# Mutating a minibinder against a Dickeya dianthicola adhesin

Target, an autotransporter adhesin family protein from Dickeya dianthicola (possibly one domain of it): VSDRLGNGGRIQSDGALTAALSPSGRLVNSGTLAANGDTSLTLGGLDNRGTLSVRGGLTVSGADLRNEGQLAAQGALTLSGNYAGAGELYSAGGLTLEGTTIVNDGGHWQGDTVAVSGGPLTNTGTVTGLTALTVTTAGTLTNTGRLEGRRLDLTAEALDNGGTLLGVDALTLTADGALTNTATGRLLTQGAAVLNAASVDN

Starting binder, 77 residues: MSKYTIELELDEDGTLNIKKSPKAKKLQEAMAAGDLDLTEDEVDAYFMMKRFLQFIRIYFMQYPNVEINFDELDDDD

Modelled complex:
Amino acid sequence: VSDRLGNGGRIQSDGALTAALSPSGRLVNSGTLAANGDTSLTLGGLDNRGTLSVRGGLTVSGADLRNEGQLAAQGALTLSGNYAGAGELYSAGGLTLEGTTIVNDGGHWQGDTVAVSGGPLTNTGTVTGLTALTVTTAGTLTNTGRLEGRRLDLTAEALDNGGTLLGVDALTLTADGALTNTATGRLLTQGAAVLNAASVDN
Amino acid sequence: MSKYTIELELDEDGTLNIKKSPKAKKLQEAMAAGDLDLTEDEVDAYFMMKRFLQFIRIYFMQYPNVEINFDELDDDD
Repeated sequence: VSDRLGNGGRIQSDGALTAALSPSGRLVNSGTLAANGDTSLTLGGLDNRGTLSVRGGLTVSGADLRNEGQLAAQGALTLSGNYAGAGELYSAGGLTLEGTTIVNDGGHWQGDTVAVSGGPLTNTGTVTGLTALTVTTAGTLTNTGRLEGRRLDLTAEALDNGGTLLGVDALTLTADGALTNTATGRLLTQGAAVLNAASVDN
Repeated sequence: MSKYTIELELDEDGTLNIKKSPKAKKLQEAMAAGDLDLTEDEVDAYFMMKRFLQFIRIYFMQYPNVEINFDELDDDD
């Protein structure tokens, strides 16, 4: 068994918290990990079913990030790695997720701004960038859930939408290839809608 | 007349309930339904409510003895 840190109880720091595991090391959390200061976790993988809650900024870097619980920060929440799960991601500031494969399996992500980048994104949950939600993928963006904000800016090689895309002030969708909006898809804005694609199938 | 209010109520078993006024609930429902016949003030209220509720959620996540019912509507009984 590779390096592993398990938490089923409560780990708390009144200040910063820093953990660095080996490249194959995993953090398995079913309890609560809380800190009042900036927190940095460098991991091989994360398996979170509990709560990671930080009053400062929270940065988690790892190859495999699985979240079925809650990751929350009063400051920025920055995740680097392949992300999957049905859990929650909350930042009172900026939420940034960079990964080569990203799956929101029914979870709820919210930040003042939300920026998602990297490879394909599959969303069946709700992602809210209060002032802006920006997604830039080098692959297909597939949405059957809800992507929303005052401004919504999505860029992908292909965009397949069967859910709700809401940019109250502005909605910008850019696909290198096809933009497909199925029978259940809704593209919603009070403002300007800009659709850039090689083809649009509605 | 009616207002956009969010109330914090502590019940007898120690659960903190988040209650939205009827006007706040209707605004949330309109946004969810995609009914964007809303004024700028209504859009501002919607996002302000989400920002406030997120602050409450993050703040109380660190207190293990506080049970919080988010998204509970006060008239579901």

The site is a sheet of target strands and their adjoining loops. Binder helix 2 lies across it, from target R150 and V168 at one end, past L130, Q110 and Y90, to S53 and R10 at the other. Binder helix 1 and the following loop meet target R146, R186 and Q190. All structures and outcomes here are computational predictions, not measurements.

Each round mutates the baseline, the best design so far. Mutations are discarded unless the variant becomes the new baseline.

## Round 1: positions 40, 54 and 64

The mutations are E to W at position 40, Q to N at 54 and P to E at 64. Binder E40 forms a salt bridge with target R150, Q54 hydrogen-bonds to the backbone of target S91 and Q110, and P64 grazes target R10. Predicted affinity versus the baseline is lower.

Binder W40 packs against target L166 and V168, E64 pairs with target R10, and N54 keeps the S91 bond but not the Q110 bond. Binder A32 and A33 lose their backbone bonds to target R186, so the bulky tryptophan may disturb helix 1, although no mutation is isolated.

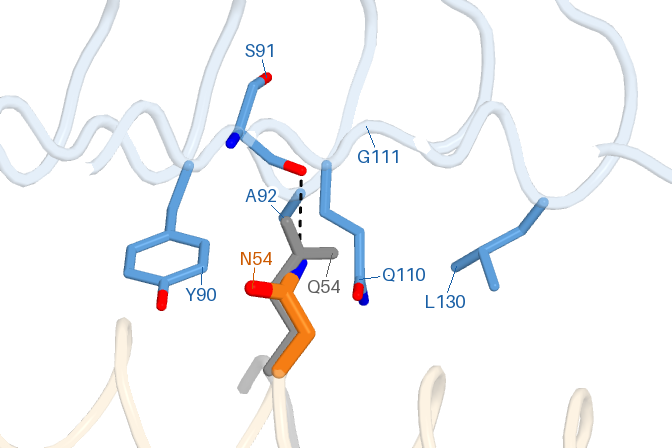
Q to N at position 54 near target S91 and Q110, with the old side chain gray, the new one orange and target residues blue. Only one of the repeated predictions is pictured each time, with dashes for its possible hydrogen bonds; the text counts only contacts that most of the models share.

## Round 2: positions 43, 47 and 54

This round combines V to T at position 43, F to E at 47 and Q to K at 54. Binder V43 and F47 share target V168, F47 also covers target L130, G149 and R150, and Q54 bonds to the target backbone. Predicted affinity stands far below that of the baseline.

No reliable binding arrangement emerges. Making two hydrophobic contacts polar while charging a third position is plausibly too disruptive.

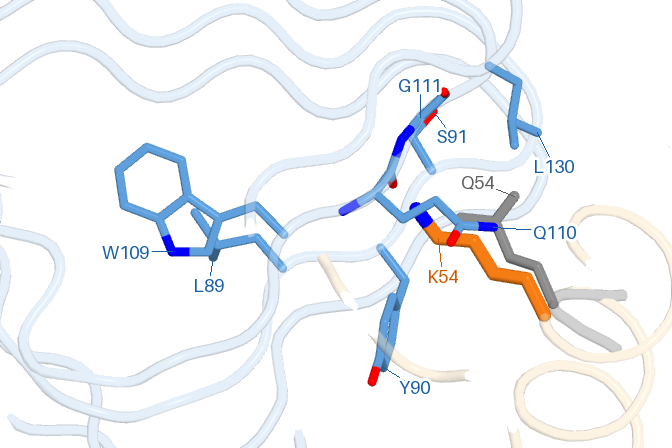
Q to K at position 54, with the variant laid onto the earlier design's pose, near target Y90, S91 and Q110.

## Round 3: position 47

F to D at position 47 replaces the ring resting on target L130, G149, R150 and V168. Benchmarked against the baseline, the variant ranks lower for predicted binding.

Binder D47 gains a salt bridge with target R150 but loses the ring's packing. A charge pair apparently cannot make up for uncovering this largely nonpolar patch.

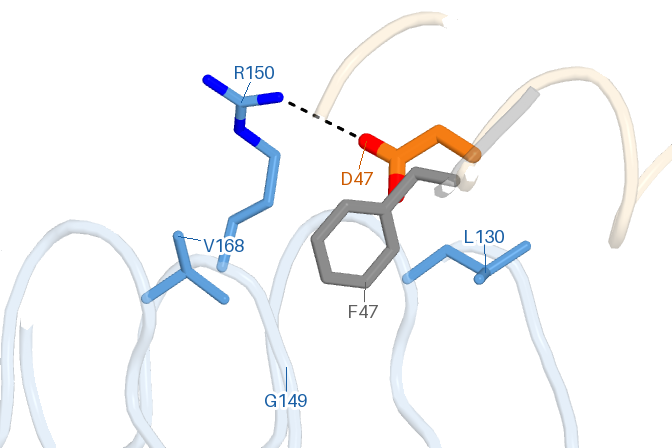
F to D at position 47, with target L130, G149, R150 and V168.

## Round 4: position 55

F to A at position 55 removes a ring that has no consistent target contact. Under this mutation, modelled binding is essentially unaffected.

Binder A55 only brushes target Q74, suggesting that the position contributes little to the interface.

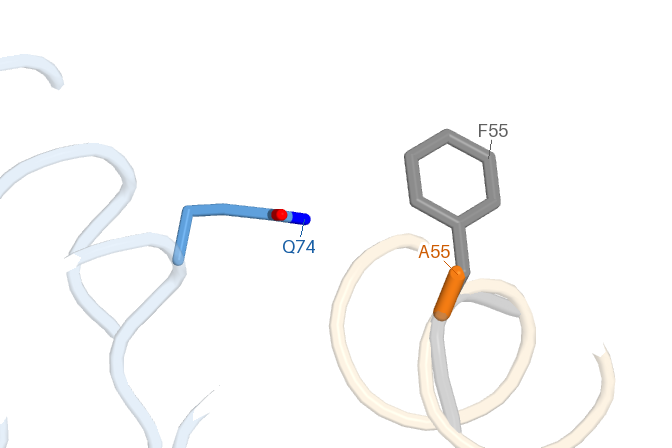
F to A at position 55, beside target Q74.

## Round 5: position 51

R to D at position 51 reverses the charge of a residue that pairs with target D112 and packs against target L130. Compared with the baseline, it produces about equivalent predicted binding.

Binder D51 keeps the L130 contact without the salt bridge. That bridge may be worth little, as is common where water competes for the charges.

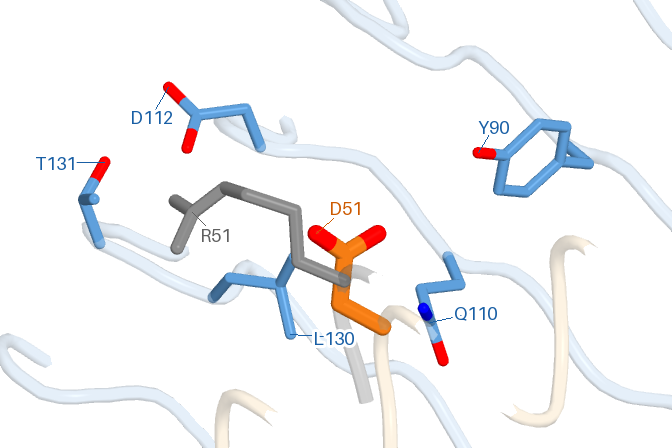
R to D at position 51, with target Q110, D112, L130 and T131.

## Round 6: positions 31, 32 and 63

The mutations are M to K at position 31, A to Y at 32 and Y to W at 63. The backbones of binder M31 and A32 bond to target R146 and R186, respectively, while Y63 grazes target R55. Predicted affinity versus the baseline is far lower.

The complex cannot be modelled with confidence, so contacts cannot show which mutation is responsible.

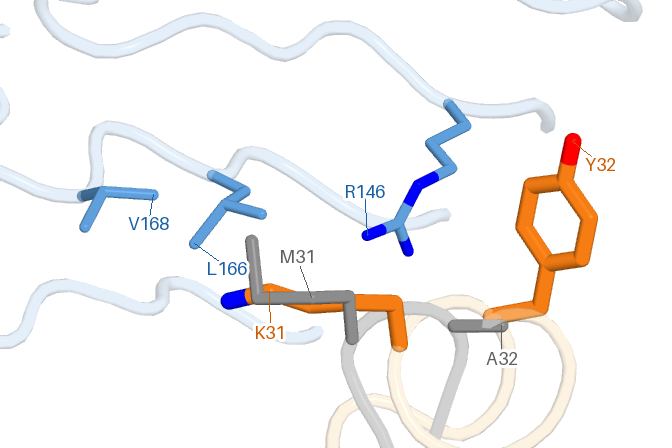
M to K at position 31 and A to Y at 32, with target R146, L166 and V168.

## Round 7: position 47

F to Y at position 47 adds a hydroxyl to the ring covering target L130, G149, R150 and V168. Predicted affinity stands above that of the baseline, and this variant becomes the new baseline.

Binder Y47 still packs on target L130, R150 and V168, and binder R51 gains a hydrogen bond to target T131. Tyrosine probably suits a nonpolar patch with a polar rim, though no bond from its hydroxyl is evident in this model.

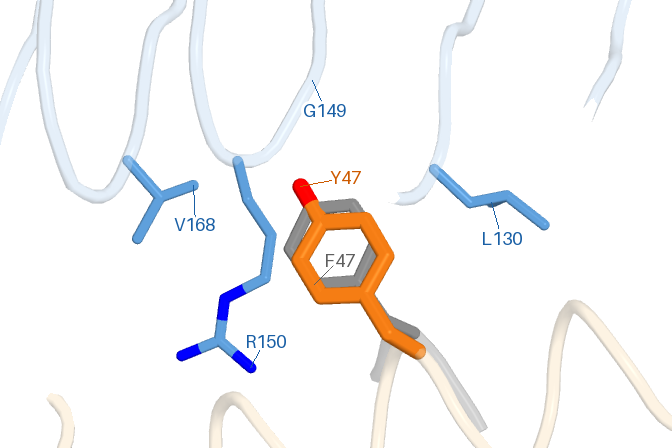
F to Y at position 47, with target L130, G149, R150 and V168.

## Round 8: positions 36, 54 and 55

This round makes L to H at position 36, Q to F at 54 and F to Y at 55. Binder L36 nestles among target L166, L188, T189 and Q190, Q54 bonds to target S91 and Q110, and F55 now rests on target Q74. Benchmarked against the baseline, the variant ranks far lower for predicted binding.

No dependable docking is found. Histidine may fit the leucine-lined patch poorly, and phenylalanine cannot supply the amide's hydrogen bonds, but these effects are not separated.

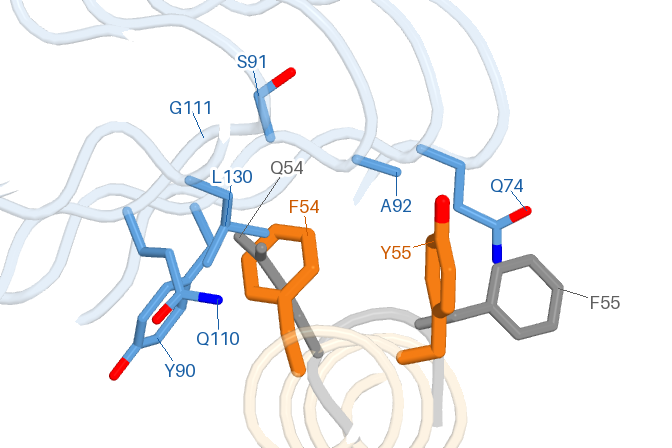
Q to F at position 54 and F to Y at 55, with target Q74, S91 and Q110.

## Round 9: positions 54, 61 and 62

The mutations are Q to N at position 54, M to S at 61 and Q to Y at 62. Binder Q54 bonds to target S91 and Q110, M61 packs on target T51, S53, Q70, A72 and Y90, and Q62 bonds to target R10, A35, S53 and R55. Under these mutations, modelled binding is better, and all three enter the baseline.

Binder N54 retains bonds to target S91 and Q110, and S61 bonds to target S53. Binder Y62 packs against target Q12, A34, A35 and R55, adding hydrogen bonds to Q12 and N36. The small serine may let the ring settle, but credit belongs to the set.

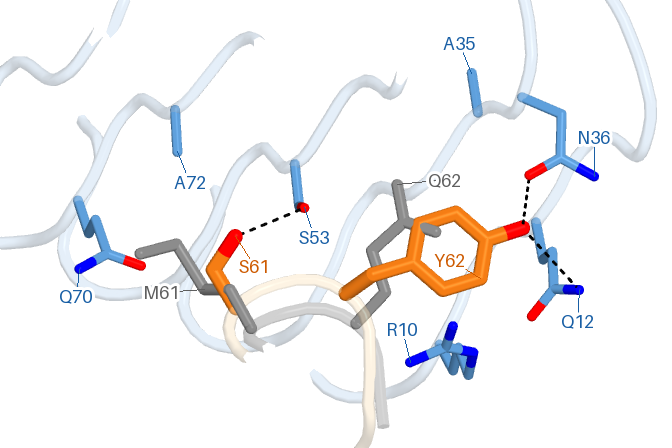
Q to Y at position 62 and M to S at 61, with target R10, Q12, N36 and S53.

## Round 10: positions 47, 61 and 62

Y to F at position 47, S to M at 61 and Y to Q at 62 restore starting residues. Binder Y47 covers target L130, R150 and V168, S61 bonds to target S53, and Y62 spans target Q12 to R55. Compared with the baseline, the reversions produce looser predicted binding.

Binder F47 and M61 both find packing, but Q62 only skims target R10 and S53. The lost tyrosine contacts likely matter, and N54 alone does not sustain the earlier gains.

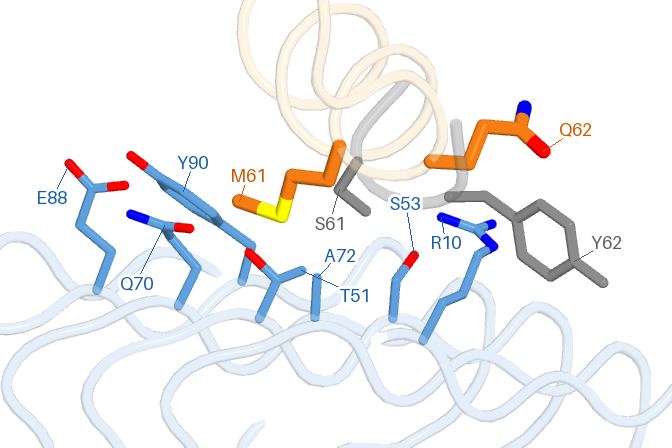
Y to Q at position 62 and S to M at 61, with target R10, S53, Q70 and Y90.

## Round 11: position 50

K to L at position 50 replaces a lysine that packs on target L130. Predicted affinity versus the baseline is similar.

Binder L50 keeps that packing and makes a backbone bond to target Q110, while N54 loses its bond there. The lysine's hydrocarbon stretch seems to matter more than its charge.

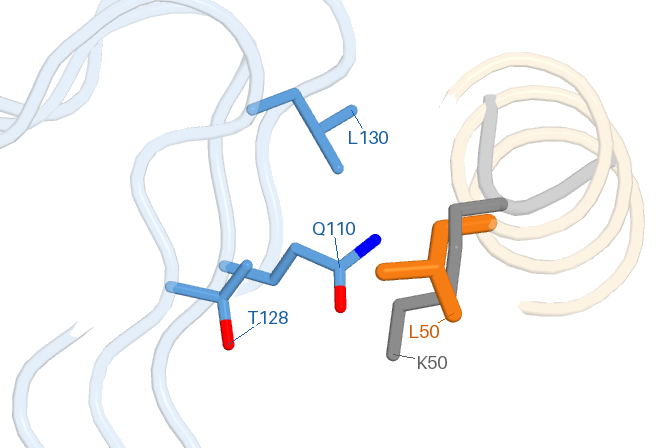
K to L at position 50, with target Q110, T128 and L130.

## Round 12: positions 38, 50 and 61

This round combines L to V at position 38, K to L at 50 and S to A at 61. Binder L38 bonds through its backbone to target Q190, K50 packs on target L130, and S61 bonds to target S53. Predicted affinity stands about level with that of the baseline.

Binder V38 and L50 preserve those contacts. Binder A61 gives up the hydrogen bond, suggesting that small size counts for more here than the hydroxyl.

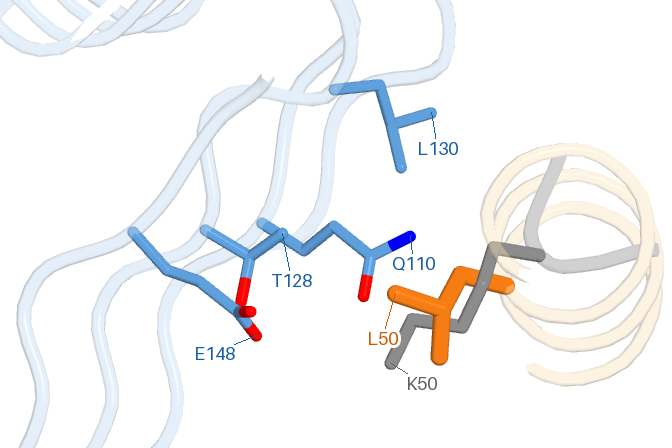
K to L at position 50, with target Q110, T128, L130 and E148.

## Round 13: positions 32, 65 and 76

The mutations are A to Y at position 32, N to E at 65 and D to R at 76. Binder A32 makes a backbone bond to target R146, while N65 and D76 have no stable target contact. Benchmarked against the baseline, the variant ranks higher for predicted binding, and all three are kept.

Binder Y32 packs against target R146, with backbone bonds to R146 and R186, and binder M31 gains packing on target L166 and V168. Binder E65 stays clear and R76 grazes target H108 and T126. A ring against arginine is a plausible source of the gain, but it is not tested alone, and it also appears in the poorly ranked round 6 combination.

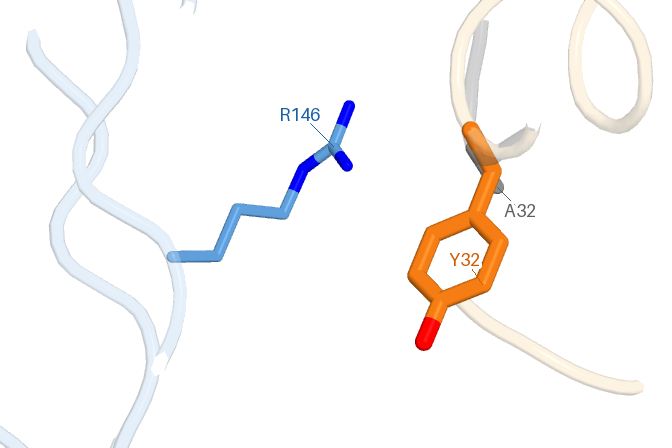
A to Y at position 32, beside target R146.

## Round 14: positions 43, 47 and 64

This round makes V to T at position 43, Y to M at 47 and P to H at 64. Binder V43 and Y47 pack on target R150 and V168, Y47 now also bonds to the R150 backbone, and P64 rests on target T32. Under these mutations, modelled binding is worse.

Binder T43 and M47 both lose target V168, the bond to R150 disappears, and H64 makes only glancing contact. Uncovering V168 is a likely cost.

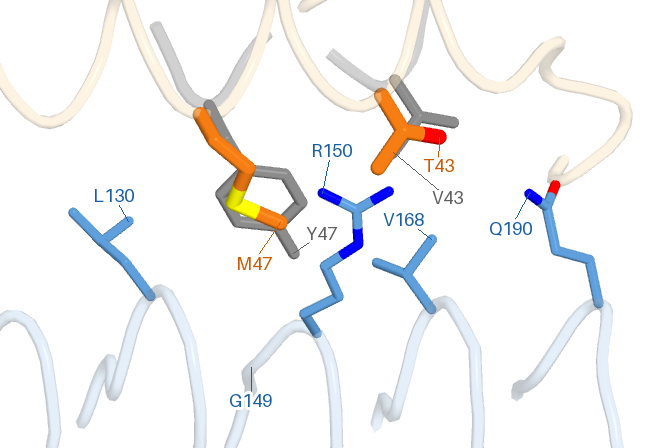
Y to M at position 47 and V to T at 43, with target L130, R150 and V168.

## Round 15: positions 50, 61 and 75

The mutations are K to V at position 50, S to E at 61 and D to P at 75. Binder K50 packs on target L130 and now bonds to target Q110, S61 bonds to target S53, and D75 brushes target H108. Compared with the baseline, they produce much looser predicted binding.

Binder V50 keeps only L130, E61 contacts target R10 and S53, and P75 has no lasting contact. Distant binder M31 and L36 lose target L166, suggesting a shifted binder. The larger, charged residue at 61 is one possible cause.

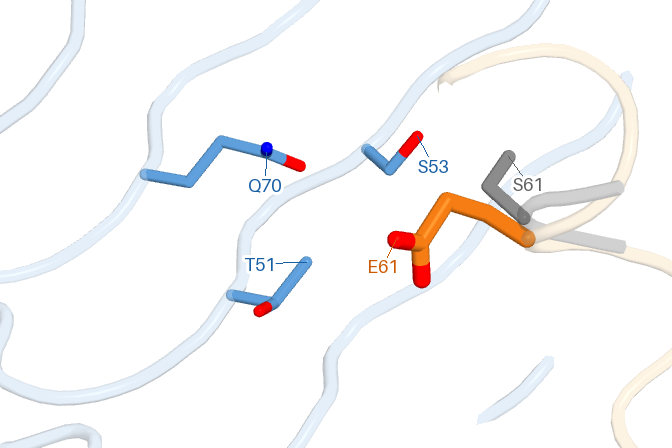
S to E at position 61, with the old binder laid onto the new pose, near target T51, S53 and Q70.

## Round 16: positions 33, 40 and 62

This round combines A to R at position 33, E to Y at 40 and Y to W at 62. Binder A33 makes a backbone bond to target R186, E40 now only grazes target R150, and Y62 packs and bonds around target Q12 and N36. Predicted affinity versus the baseline is similar.

Binder R33 and Y40 behave like their predecessors. Binder W62 loses the bonds to target Q12 and N36 but packs broadly, so aromatic coverage may be the main requirement.

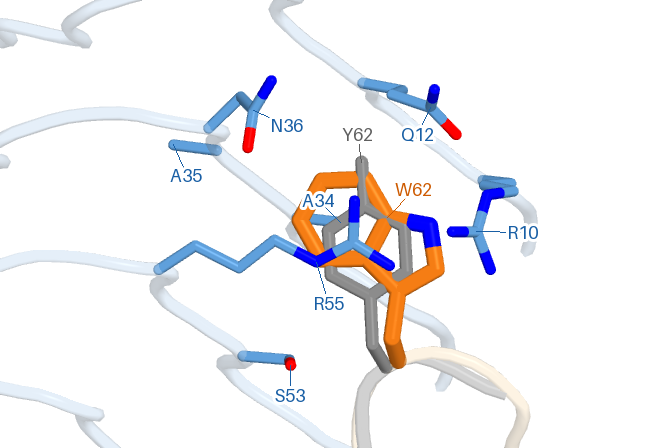
Y to W at position 62, with target Q12, A34, N36 and R55.

## Round 17: position 61

S to K at position 61 replaces the serine bonded to target S53. Predicted affinity stands below that of the baseline.

Binder K61 packs on target Q70 and A72 and pairs with target E88, but binder Y62 loses packing on target Q12 and S53. The long side chain probably unseats its aromatic neighbour.

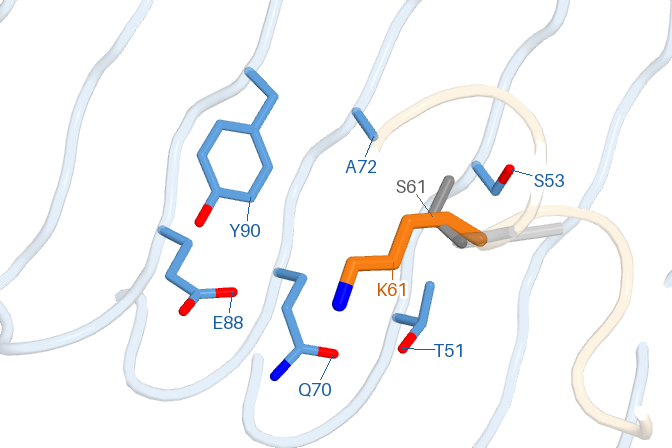
S to K at position 61, with target S53, Q70, A72 and E88.

## Final design

The best design is the round 13 variant: MSKYTIELELDEDGTLNIKKSPKAKKLQEAMYAGDLDLTEDEVDAYYMMKRFLNFIRIYFSYYPEVEINFDELDDRD

It carries binder Y32, Y47, N54, S61, Y62, E65 and R76. Its predicted binding is far better than that of the start, and its interface is modelled with confidence.

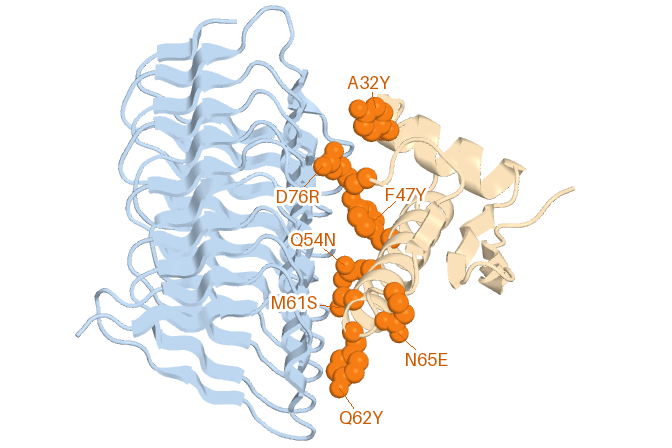
The final complex, with the target pale blue, the binder pale orange and side chains that differ from the start as orange spheres.

## What the target wants

The predictions favor aromatic rings at both ends of binder helix 2. Position 47 does best with tyrosine over target L130, R150 and V168. Position 62 suits tyrosine or tryptophan near target Q12, A34 and R55, with a small serine or alanine at 61.

On evidence from combined mutations, they also favor an amide at binder position 54 for target S91 and Q110, hydrophobic residues at 36 and 43, and tyrosine at 32 against target R146. Binder positions 50, 51 and 55 appear more tolerant.

The models disfavor an acid at binder position 47, a long charged residue at 61, and giving up packing for a new salt bridge.